# Notebook: a 66-residue minibinder on peptidoglycan-associated lipoprotein

A glutamate on one strand of the target sets the tone of this site: it is a fixed negative charge beside greasy neighbours, so a binder must answer both characters at once. The target is peptidoglycan-associated lipoprotein from Pseudomonadota, an outer-membrane protein that grips the cell wall.

Target sequence: MRNVKSIAFIISSAALLAACSSPVKVTEPAPVVESKPTDTTPQADNTRSVAPVETKSLDPLDDPQGVLAQRSVYFDFDSYVVREDGKSVVSNHAGYLTKNTSRNILVQGNTDERGGAEYNLALGQKRAEAVKRSLVALGVSDAQVEAVSLGKEKPKATGSNEEAWAQNRRADIVYK

Starting binder: QIYDYEFESEEAFYEALEYLKQNARAGYINYGKYIAIFIWEDENGDRYVVYLFEEDGRFYMRLYEL

The two are predicted to dock like this:
Amino acid sequence: MRNVKSIAFIISSAALLAACSSPVKVTEPAPVVESKPTDTTPQADNTRSVAPVETKSLDPLDDPQGVLAQRSVYFDFDSYVVREDGKSVVSNHAGYLTKNTSRNILVQGNTDERGGAEYNLALGQKRAEAVKRSLVALGVSDAQVEAVSLGKEKPKATGSNEEAWAQNRRADIVYK
Amino acid sequence: QIYDYEFESEEAFYEALEYLKQNARAGYINYGKYIAIFIWEDENGDRYVVYLFEEDGRFYMRLYEL
């Protein structure tokens, strides 16, 4: 589609203008702990999804009352370890994906606002990859799962408080 | 929105990498299989996470719209 020309064309034009040559310089980033209190609390409970629709013809992905309606795995501050309350979310999606091998997902890792953009880009990637690793360990094909980071760039909740931050420390499972 | 691009040469890839190193809002080099990952804003103000990688001697860019 020519509409992507605005992105790839701009980058390609700049590359062509520079006309060949520069080898890459390699610098590794490392995961870093931003030490700070981890008064993470679990999610707000009592989230009843939009209830009045139950007319599904057996697509579990579209059932707002089903186990696949929960699409987020939450993390403690500065952590990329899948918490116990996230393991059932991962297990339920793994069960679906192993039965539906043509389905692909994107796991999007997110952070709260604290810290620099580069640090949070890396932390989001580690969160997404931790969820991917858990899915693969449960039998999901590596090819079905892509792990990406949104860093702190797309918060789910706004506000400079623990309630918002806890909601943003997450990895989201997105079906393609 | 996801956009995929294959570079026509290694040289074109590294020139794009240099452009992004100079113009992206944030990013880092060498994360696992990725040669680089950036947060980039184009001239229209649209923001992306950009993944640069190589597979089987071919060079790719994937963009995730923010």

That glutamate is Glu146. Near it on the target lie Leu106 and Val148, and a helix runs alongside with Ala117, Leu121, Ala122 and Gln125 exposed. In the starting design, binder Arg62 forms a salt bridge with Glu146 and binder Tyr64 hydrogen-bonds to it. Binder Tyr28, Ile37 and Ile39 cover Leu121, while binder Arg47 pairs with target Glu153. Structures and outcomes alike are computed: every effect on binding below is a prediction read from models, not a measurement. Each step is compared with the template, the best design so far.

## Ile39Val and Val49Ile

Mutant Ile39Val with Val49Ile: target binding is predicted to be strongly diminished, and the template stays as it was. Both residues sit on neighbouring binder strands. In the template, Ile39 lies against target Leu121 and Glu153, while Val49 only grazes Leu121, Ser149 and Leu150. The first replacement trims a side chain and the second extends one. The modelled complex is too uncertain to read new contacts from, so the contacts cannot explain the loss, nor can it be assigned to either replacement.

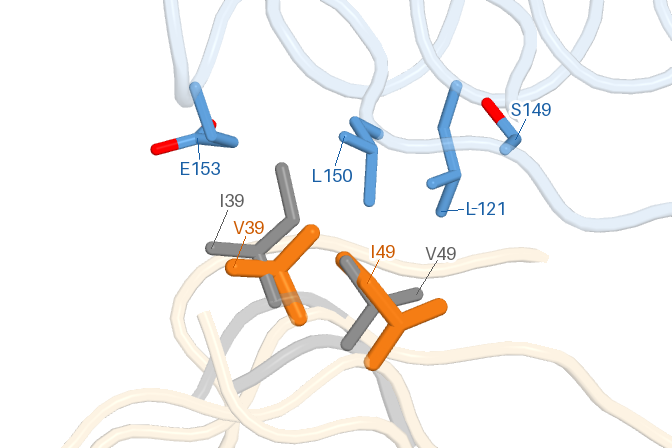
Close-up of Ile39Val and Val49Ile, old side chains gray and new ones orange, with target Leu121, Ser149, Leu150 and Glu153 in blue. These views use one predicted model apiece and draw its polar contacts as dashes; a bond that most other predictions lack is treated as absent in the text.

## Tyr51Lys

Our model estimates that Tyr51Lys diminishes binding, so the template is kept. Tyr51 is on the binder's fourth strand. Its side chain hydrogen-bonds to target Gln125 and to the backbone of Ser149, and it rests against Gln125 and Val148. Lysine finds other partners as the binder shifts: a salt bridge with target Glu146, a hydrogen bond to the backbone of Ala147, and continued contact with Val148. A favourable charge pair is gained, yet the prediction falls. The likely reason is that lysine has no aromatic ring to replace the one lost.

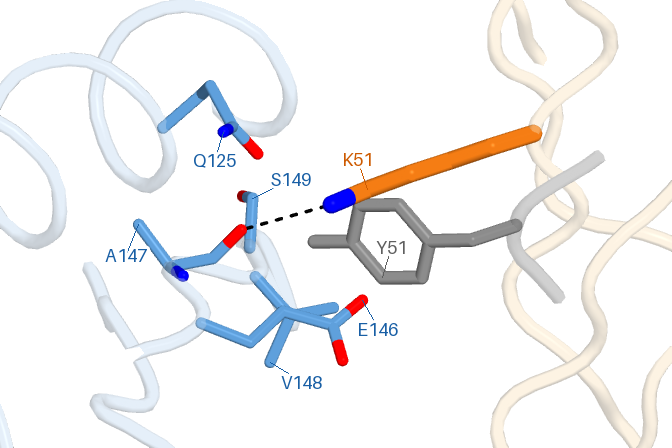
Close-up of Tyr51Lys with target Gln125, Glu146, Ala147, Val148 and Ser149.

## Tyr5Phe and Ile39Thr

For the variant Tyr5Phe with Ile39Thr, predicted target affinity is lower than the template's, and neither replacement is carried forward. Tyr5, on the first binder strand, has no lasting contact with the target; Phe5 settles against target Ala14. On the third strand, Thr39 still meets Leu121 but loses Ile39's contact with Glu153. The binder moves, and its Tyr31 no longer lies against target Glu129. Threonine is smaller and more polar than isoleucine, which may suit greasy Leu121 less well, but the paired test leaves this open.

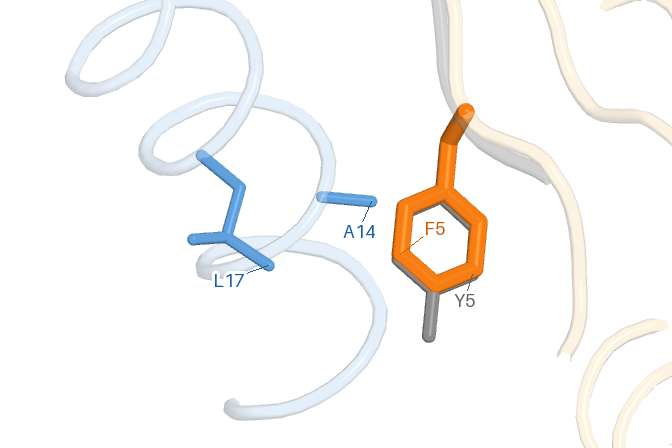
Close-up of Tyr5Phe, the old binder laid onto the new pose, with target Ala14 and Leu17.

## Tyr31Phe and Arg62Lys

The model says Tyr31Phe with Arg62Lys strengthens the predicted interface, and this pair becomes the new template. Tyr31 is in a binder loop, touching target Gln125, Lys126 and Glu129 and hydrogen-bonding to Glu129. Phe31 gives up both Glu129 contacts, keeps Gln125 and Lys126, and adds Ala122. On the fifth strand, Lys62 preserves Arg62's salt bridge with Glu146.

The binder shifts, bringing its Ile37 against Gln125 but also its Lys33 near target Lys132, where like charges meet. Phenylalanine, lacking the hydroxyl, may be more at home beside Ala122. Still, the two replacements arrive together, and neither can claim the gain.

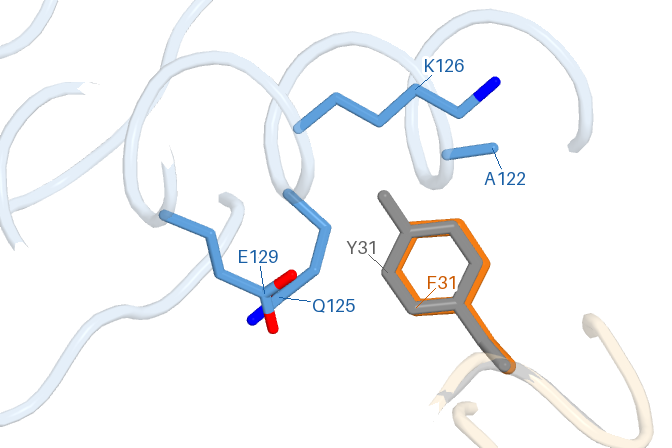
Close-up of Tyr31Phe, the old binder laid onto the new pose, with target Ala122, Gln125, Lys126 and Glu129.

## Gln1Ser

Mutant Gln1Ser: target binding is predicted to be enhanced, and serine joins the template. Position 1 is the binder's loose starting end, and neither glutamine nor serine holds on to the target. The one recorded change is distant: as the binder shifts, its Lys33 is no longer close to target Lys132. Relief of that like-charge repulsion may help, but the direct contacts of residue 1 explain nothing.

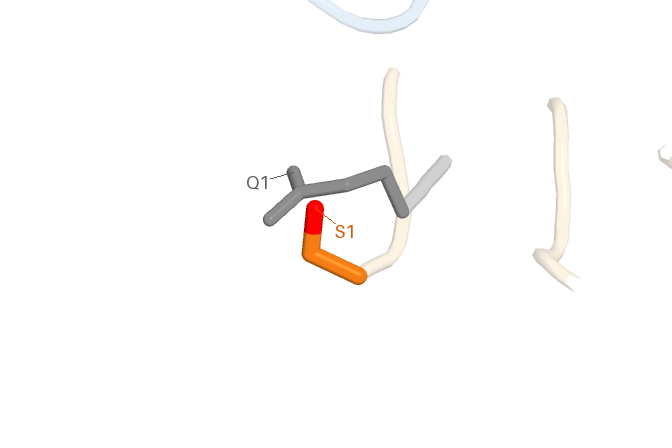
Close-up of Gln1Ser, with no target residue near enough to be drawn.

## Ile37Val

Our model estimates that Ile37Val greatly diminishes binding; the template is unchanged. Ile37 sits on the third binder strand, covering target Leu121 and Gln125. Val37 merely brushes Leu121 and loses Gln125.

The binder resettles. Its Tyr28 gains Glu118 and its Phe31 gains Leu121, but Ala26 leaves Ala117, Phe31 leaves Lys126, and Tyr51 no longer rests against Gln125. The simplest inference is reach: valine is one carbon shorter and covers less of the helix.

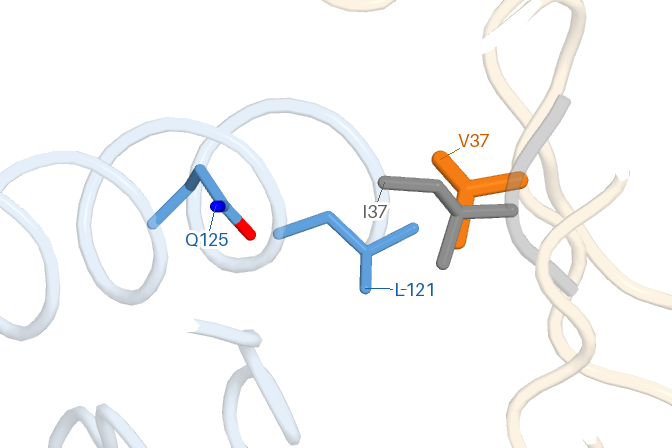
Close-up of Ile37Val with target Leu121 and Gln125.

## Lys62Leu

For the variant Lys62Leu, predicted target affinity is far lower than the template's, so lysine stays. On the fifth binder strand, Lys62 forms a salt bridge with target Glu146. Leu62 only skims that residue, and binder Tyr64 also loses its hydrogen bond and its packing against Glu146. A new contact between binder Ile2 and target Leu106 does not compensate. Leucine carries no charge, so it probably leaves the glutamate without a suitable partner.

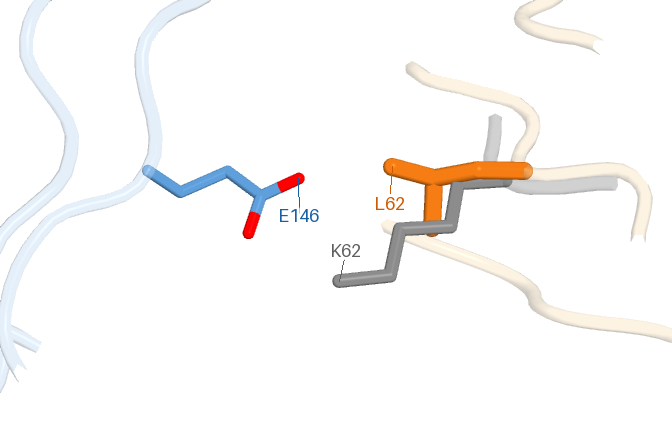
Close-up of Lys62Leu with target Glu146.

## Tyr51Leu

The model says Tyr51Leu badly weakens the predicted interface, and the template holds. This returns to the fourth-strand tyrosine, which still bonds to target Gln125 and the Ser149 backbone while lying against Gln125 and Val148. Leu51 retains only Val148. It is greasy enough for that valine, but it has neither an aromatic ring nor a polar group, and that double loss is the probable cause.

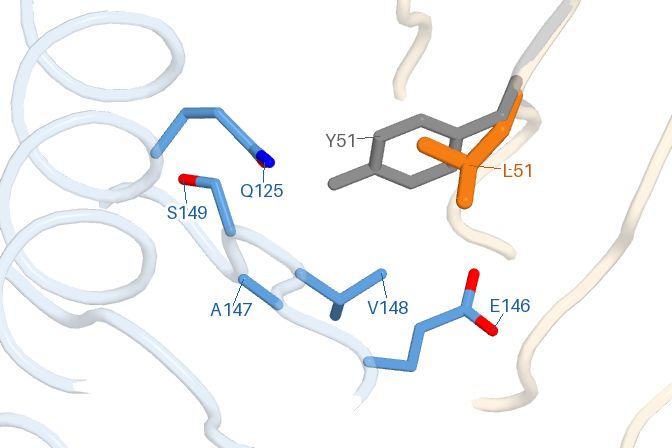
Close-up of Tyr51Leu with target Gln125, Glu146, Ala147, Val148 and Ser149.

## Tyr51Pro

Mutant Tyr51Pro: target binding is predicted to be strongly diminished, and tyrosine remains in the template. Pro51 keeps none of Tyr51's contacts with Gln125, Val148 or Ser149. The binder shifts, and other tyrosines find new neighbours: Tyr5 meets target Ser12, Tyr19 meets Ile10, and Tyr34 meets Gln125. Ala26, however, loses Ala117. Proline is small and has no aromatic ring, so it likely leaves this part of the interface empty.

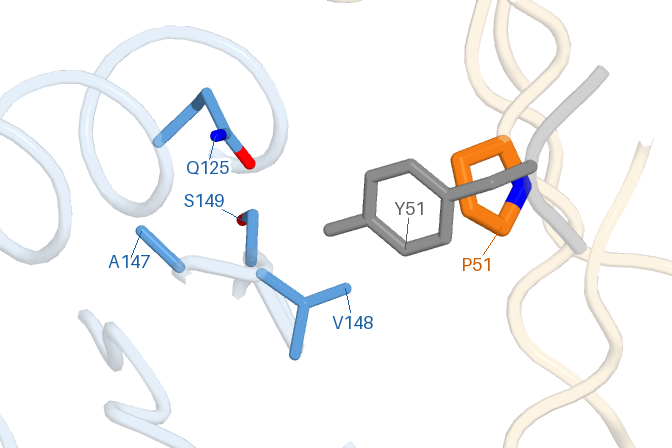
Close-up of Tyr51Pro with target Gln125, Ala147, Val148 and Ser149.

## Ala26Lys

Our model estimates that Ala26Lys greatly diminishes binding, and it is not carried forward. Ala26, on the second binder strand, sits against target Ala117. Lys26 still touches Ala117, so the direct contact survives and does not by itself account for the loss. The binder does move, returning its Lys33 to the neighbourhood of target Lys132. A long, charged side chain may simply be a poor match for a spot where two small alanines meet.

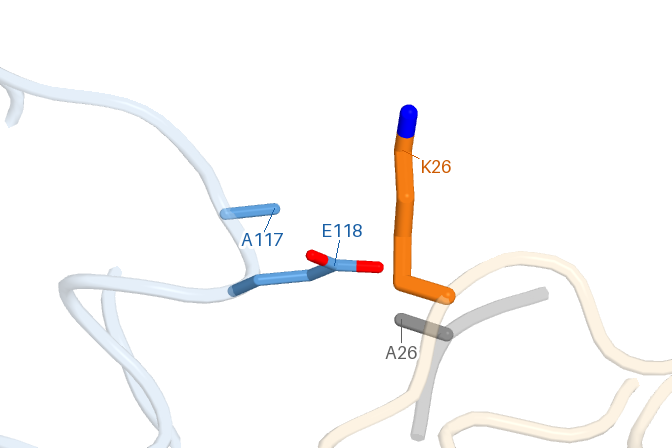
Close-up of Ala26Lys with target Ala117 and Glu118.

## Gly27Val

For the variant Gly27Val, predicted target affinity is higher than the template's, and valine is carried forward. Gly27 neighbours Ala26 on the second strand and only grazes target Glu118 and Leu121; Val27 grazes Glu118 alone. After a shift, binder Leu63 gains contact with target Ile7. These contacts offer little explanation. Valine generally favours strands more than glycine does, so a steadier binder strand is one possibility.

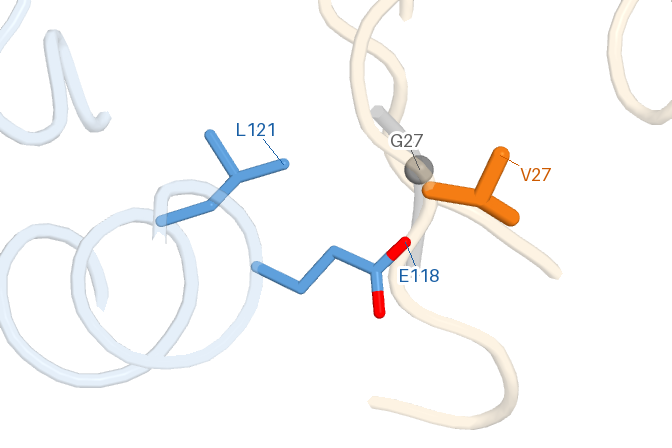
Close-up of Gly27Val with target Glu118 and Leu121.

## Ile37Met

The model says Ile37Met strengthens the predicted interface, making it part of the new template. Met37 still covers target Leu121 and Gln125, as Ile37 did.

Around it the binder shifts. Ile2 and Lys62 now lie against Glu146, and Tyr28 reaches Glu118. In exchange, Met61 leaves Ala8, and Tyr64 loses both its hydrogen bond to Glu146 and its packing there. Methionine's longer, more flexible greasy chain may suit the helix better, in keeping with the poor showing of shorter valine.

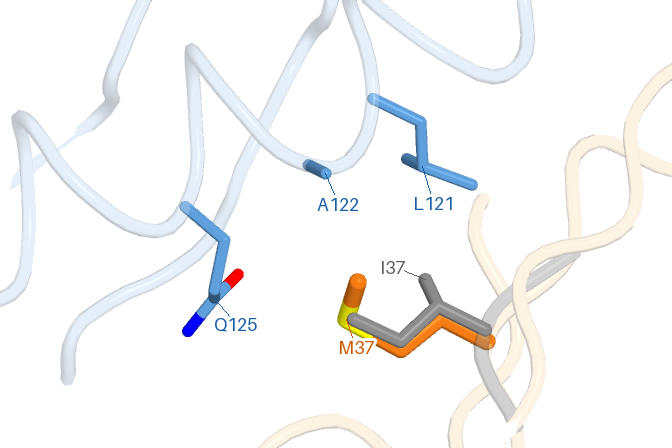
Close-up of Ile37Met with target Leu121, Ala122 and Gln125.

## Ile2Phe and Ala16Val

Mutant Ile2Phe with Ala16Val: target binding is predicted to be about preserved, with no gain to justify changing the template. Ile2, on the first binder strand, touches target Leu106, Glu146 and Val148; Phe2 keeps the first two and loses Val148. Residue 16, on the binder's helix, has no lasting target contact before or after. Both residues at position 2 are greasy, which may be why so little changes, though the pair could hide opposing effects.

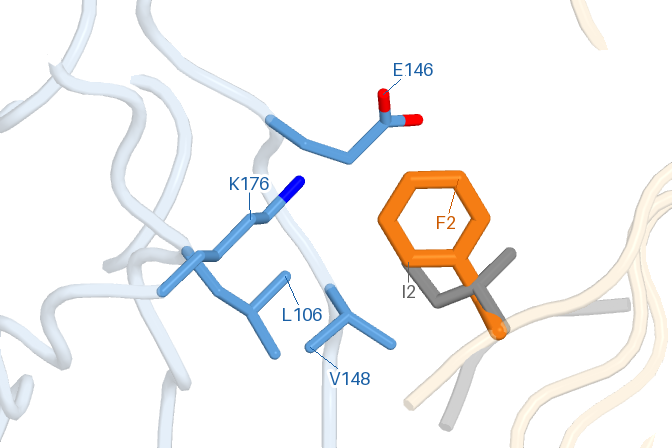
Close-up of Ile2Phe with target Leu106, Glu146, Val148 and Lys176.

## Tyr51His

Our model estimates that Tyr51His leaves binding about unchanged, so the template keeps tyrosine. His51 holds on to Val148 but loses the contacts with Gln125 and the hydrogen bond to the Ser149 backbone. Elsewhere, binder Tyr64 regains its hydrogen bond and packing with Glu146, while Ile2 leaves Leu106 and Glu146, and Tyr28 leaves Glu118. Unlike lysine, leucine or proline, histidine is aromatic, which may explain why it is tolerated.

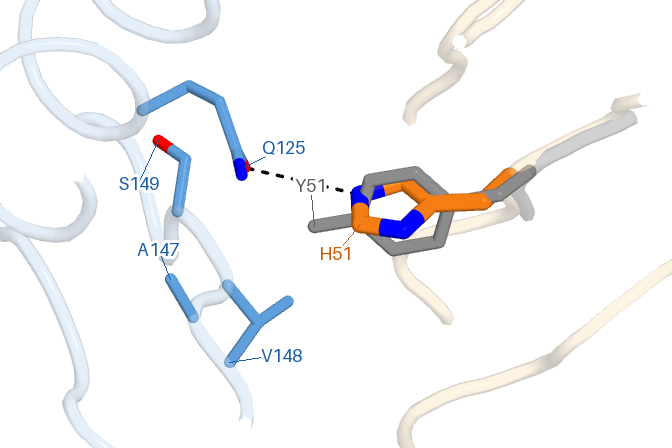
Close-up of Tyr51His with target Gln125, Ala147, Val148 and Ser149.

## Glu6Asp

For the variant Glu6Asp, predicted target affinity is similar to the template's, and the template stands. Residue 6, on the first binder strand, has no lasting target contact in either form. The only noted change is that binder Tyr28 loses Glu118. Aspartate keeps the negative charge on a shorter chain, a mild change in a place that hardly meets the target.

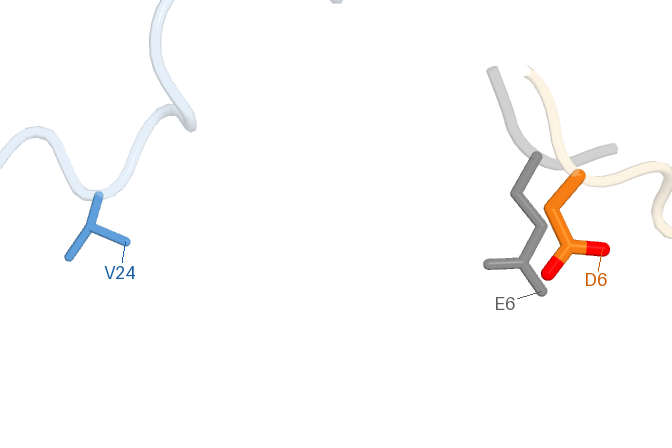
Close-up of Glu6Asp with target Val24.

## The best design

The overall best is the template set at Ile37Met. It combines Gln1Ser, Gly27Val, Tyr31Phe, Ile37Met and Arg62Lys, and is predicted to bind far better than the starting design.

Final binder: SIYDYEFESEEAFYEALEYLKQNARAVYINFGKYIAMFIWEDENGDRYVVYLFEEDGRFYMKLYEL

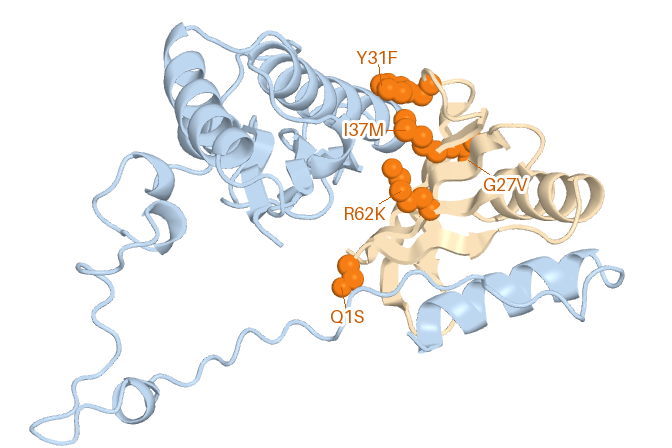
The whole final complex, target pale blue and binder pale orange, with side chains that differ from the start shown as orange spheres.

## What this target wants from a binder

The predictions favor an aromatic side chain at binder position 51, beside target Val148 and Gln125. Tyrosine and histidine come out about level, while lysine, leucine and proline all lose, even when lysine gains a salt bridge.

At position 37, facing Leu121 and Gln125, they favor a long greasy chain: methionine over isoleucine, and isoleucine well over valine. Position 62 needs a positive charge for Glu146. Lysine serves well and leucine badly; whether lysine beats arginine is unsettled, because that exchange came with Tyr31Phe. Phenylalanine at 31, near Ala122, is favored with the same doubt.

Position 26 should stay small against Ala117, and a lysine there is best avoided. Isoleucine at 39 looks worth keeping over Leu121 and Glu153, though both of its replacements were tested alongside others. Arg47, paired with Glu153, was never varied.

Away from the main contacts, serine at 1 and valine at 27 are favored for reasons the contacts hardly show, and position 6 accepts either acid. Above all, the predictions advise against shortening the greasy cover on the helix or leaving Glu146 without a positive partner.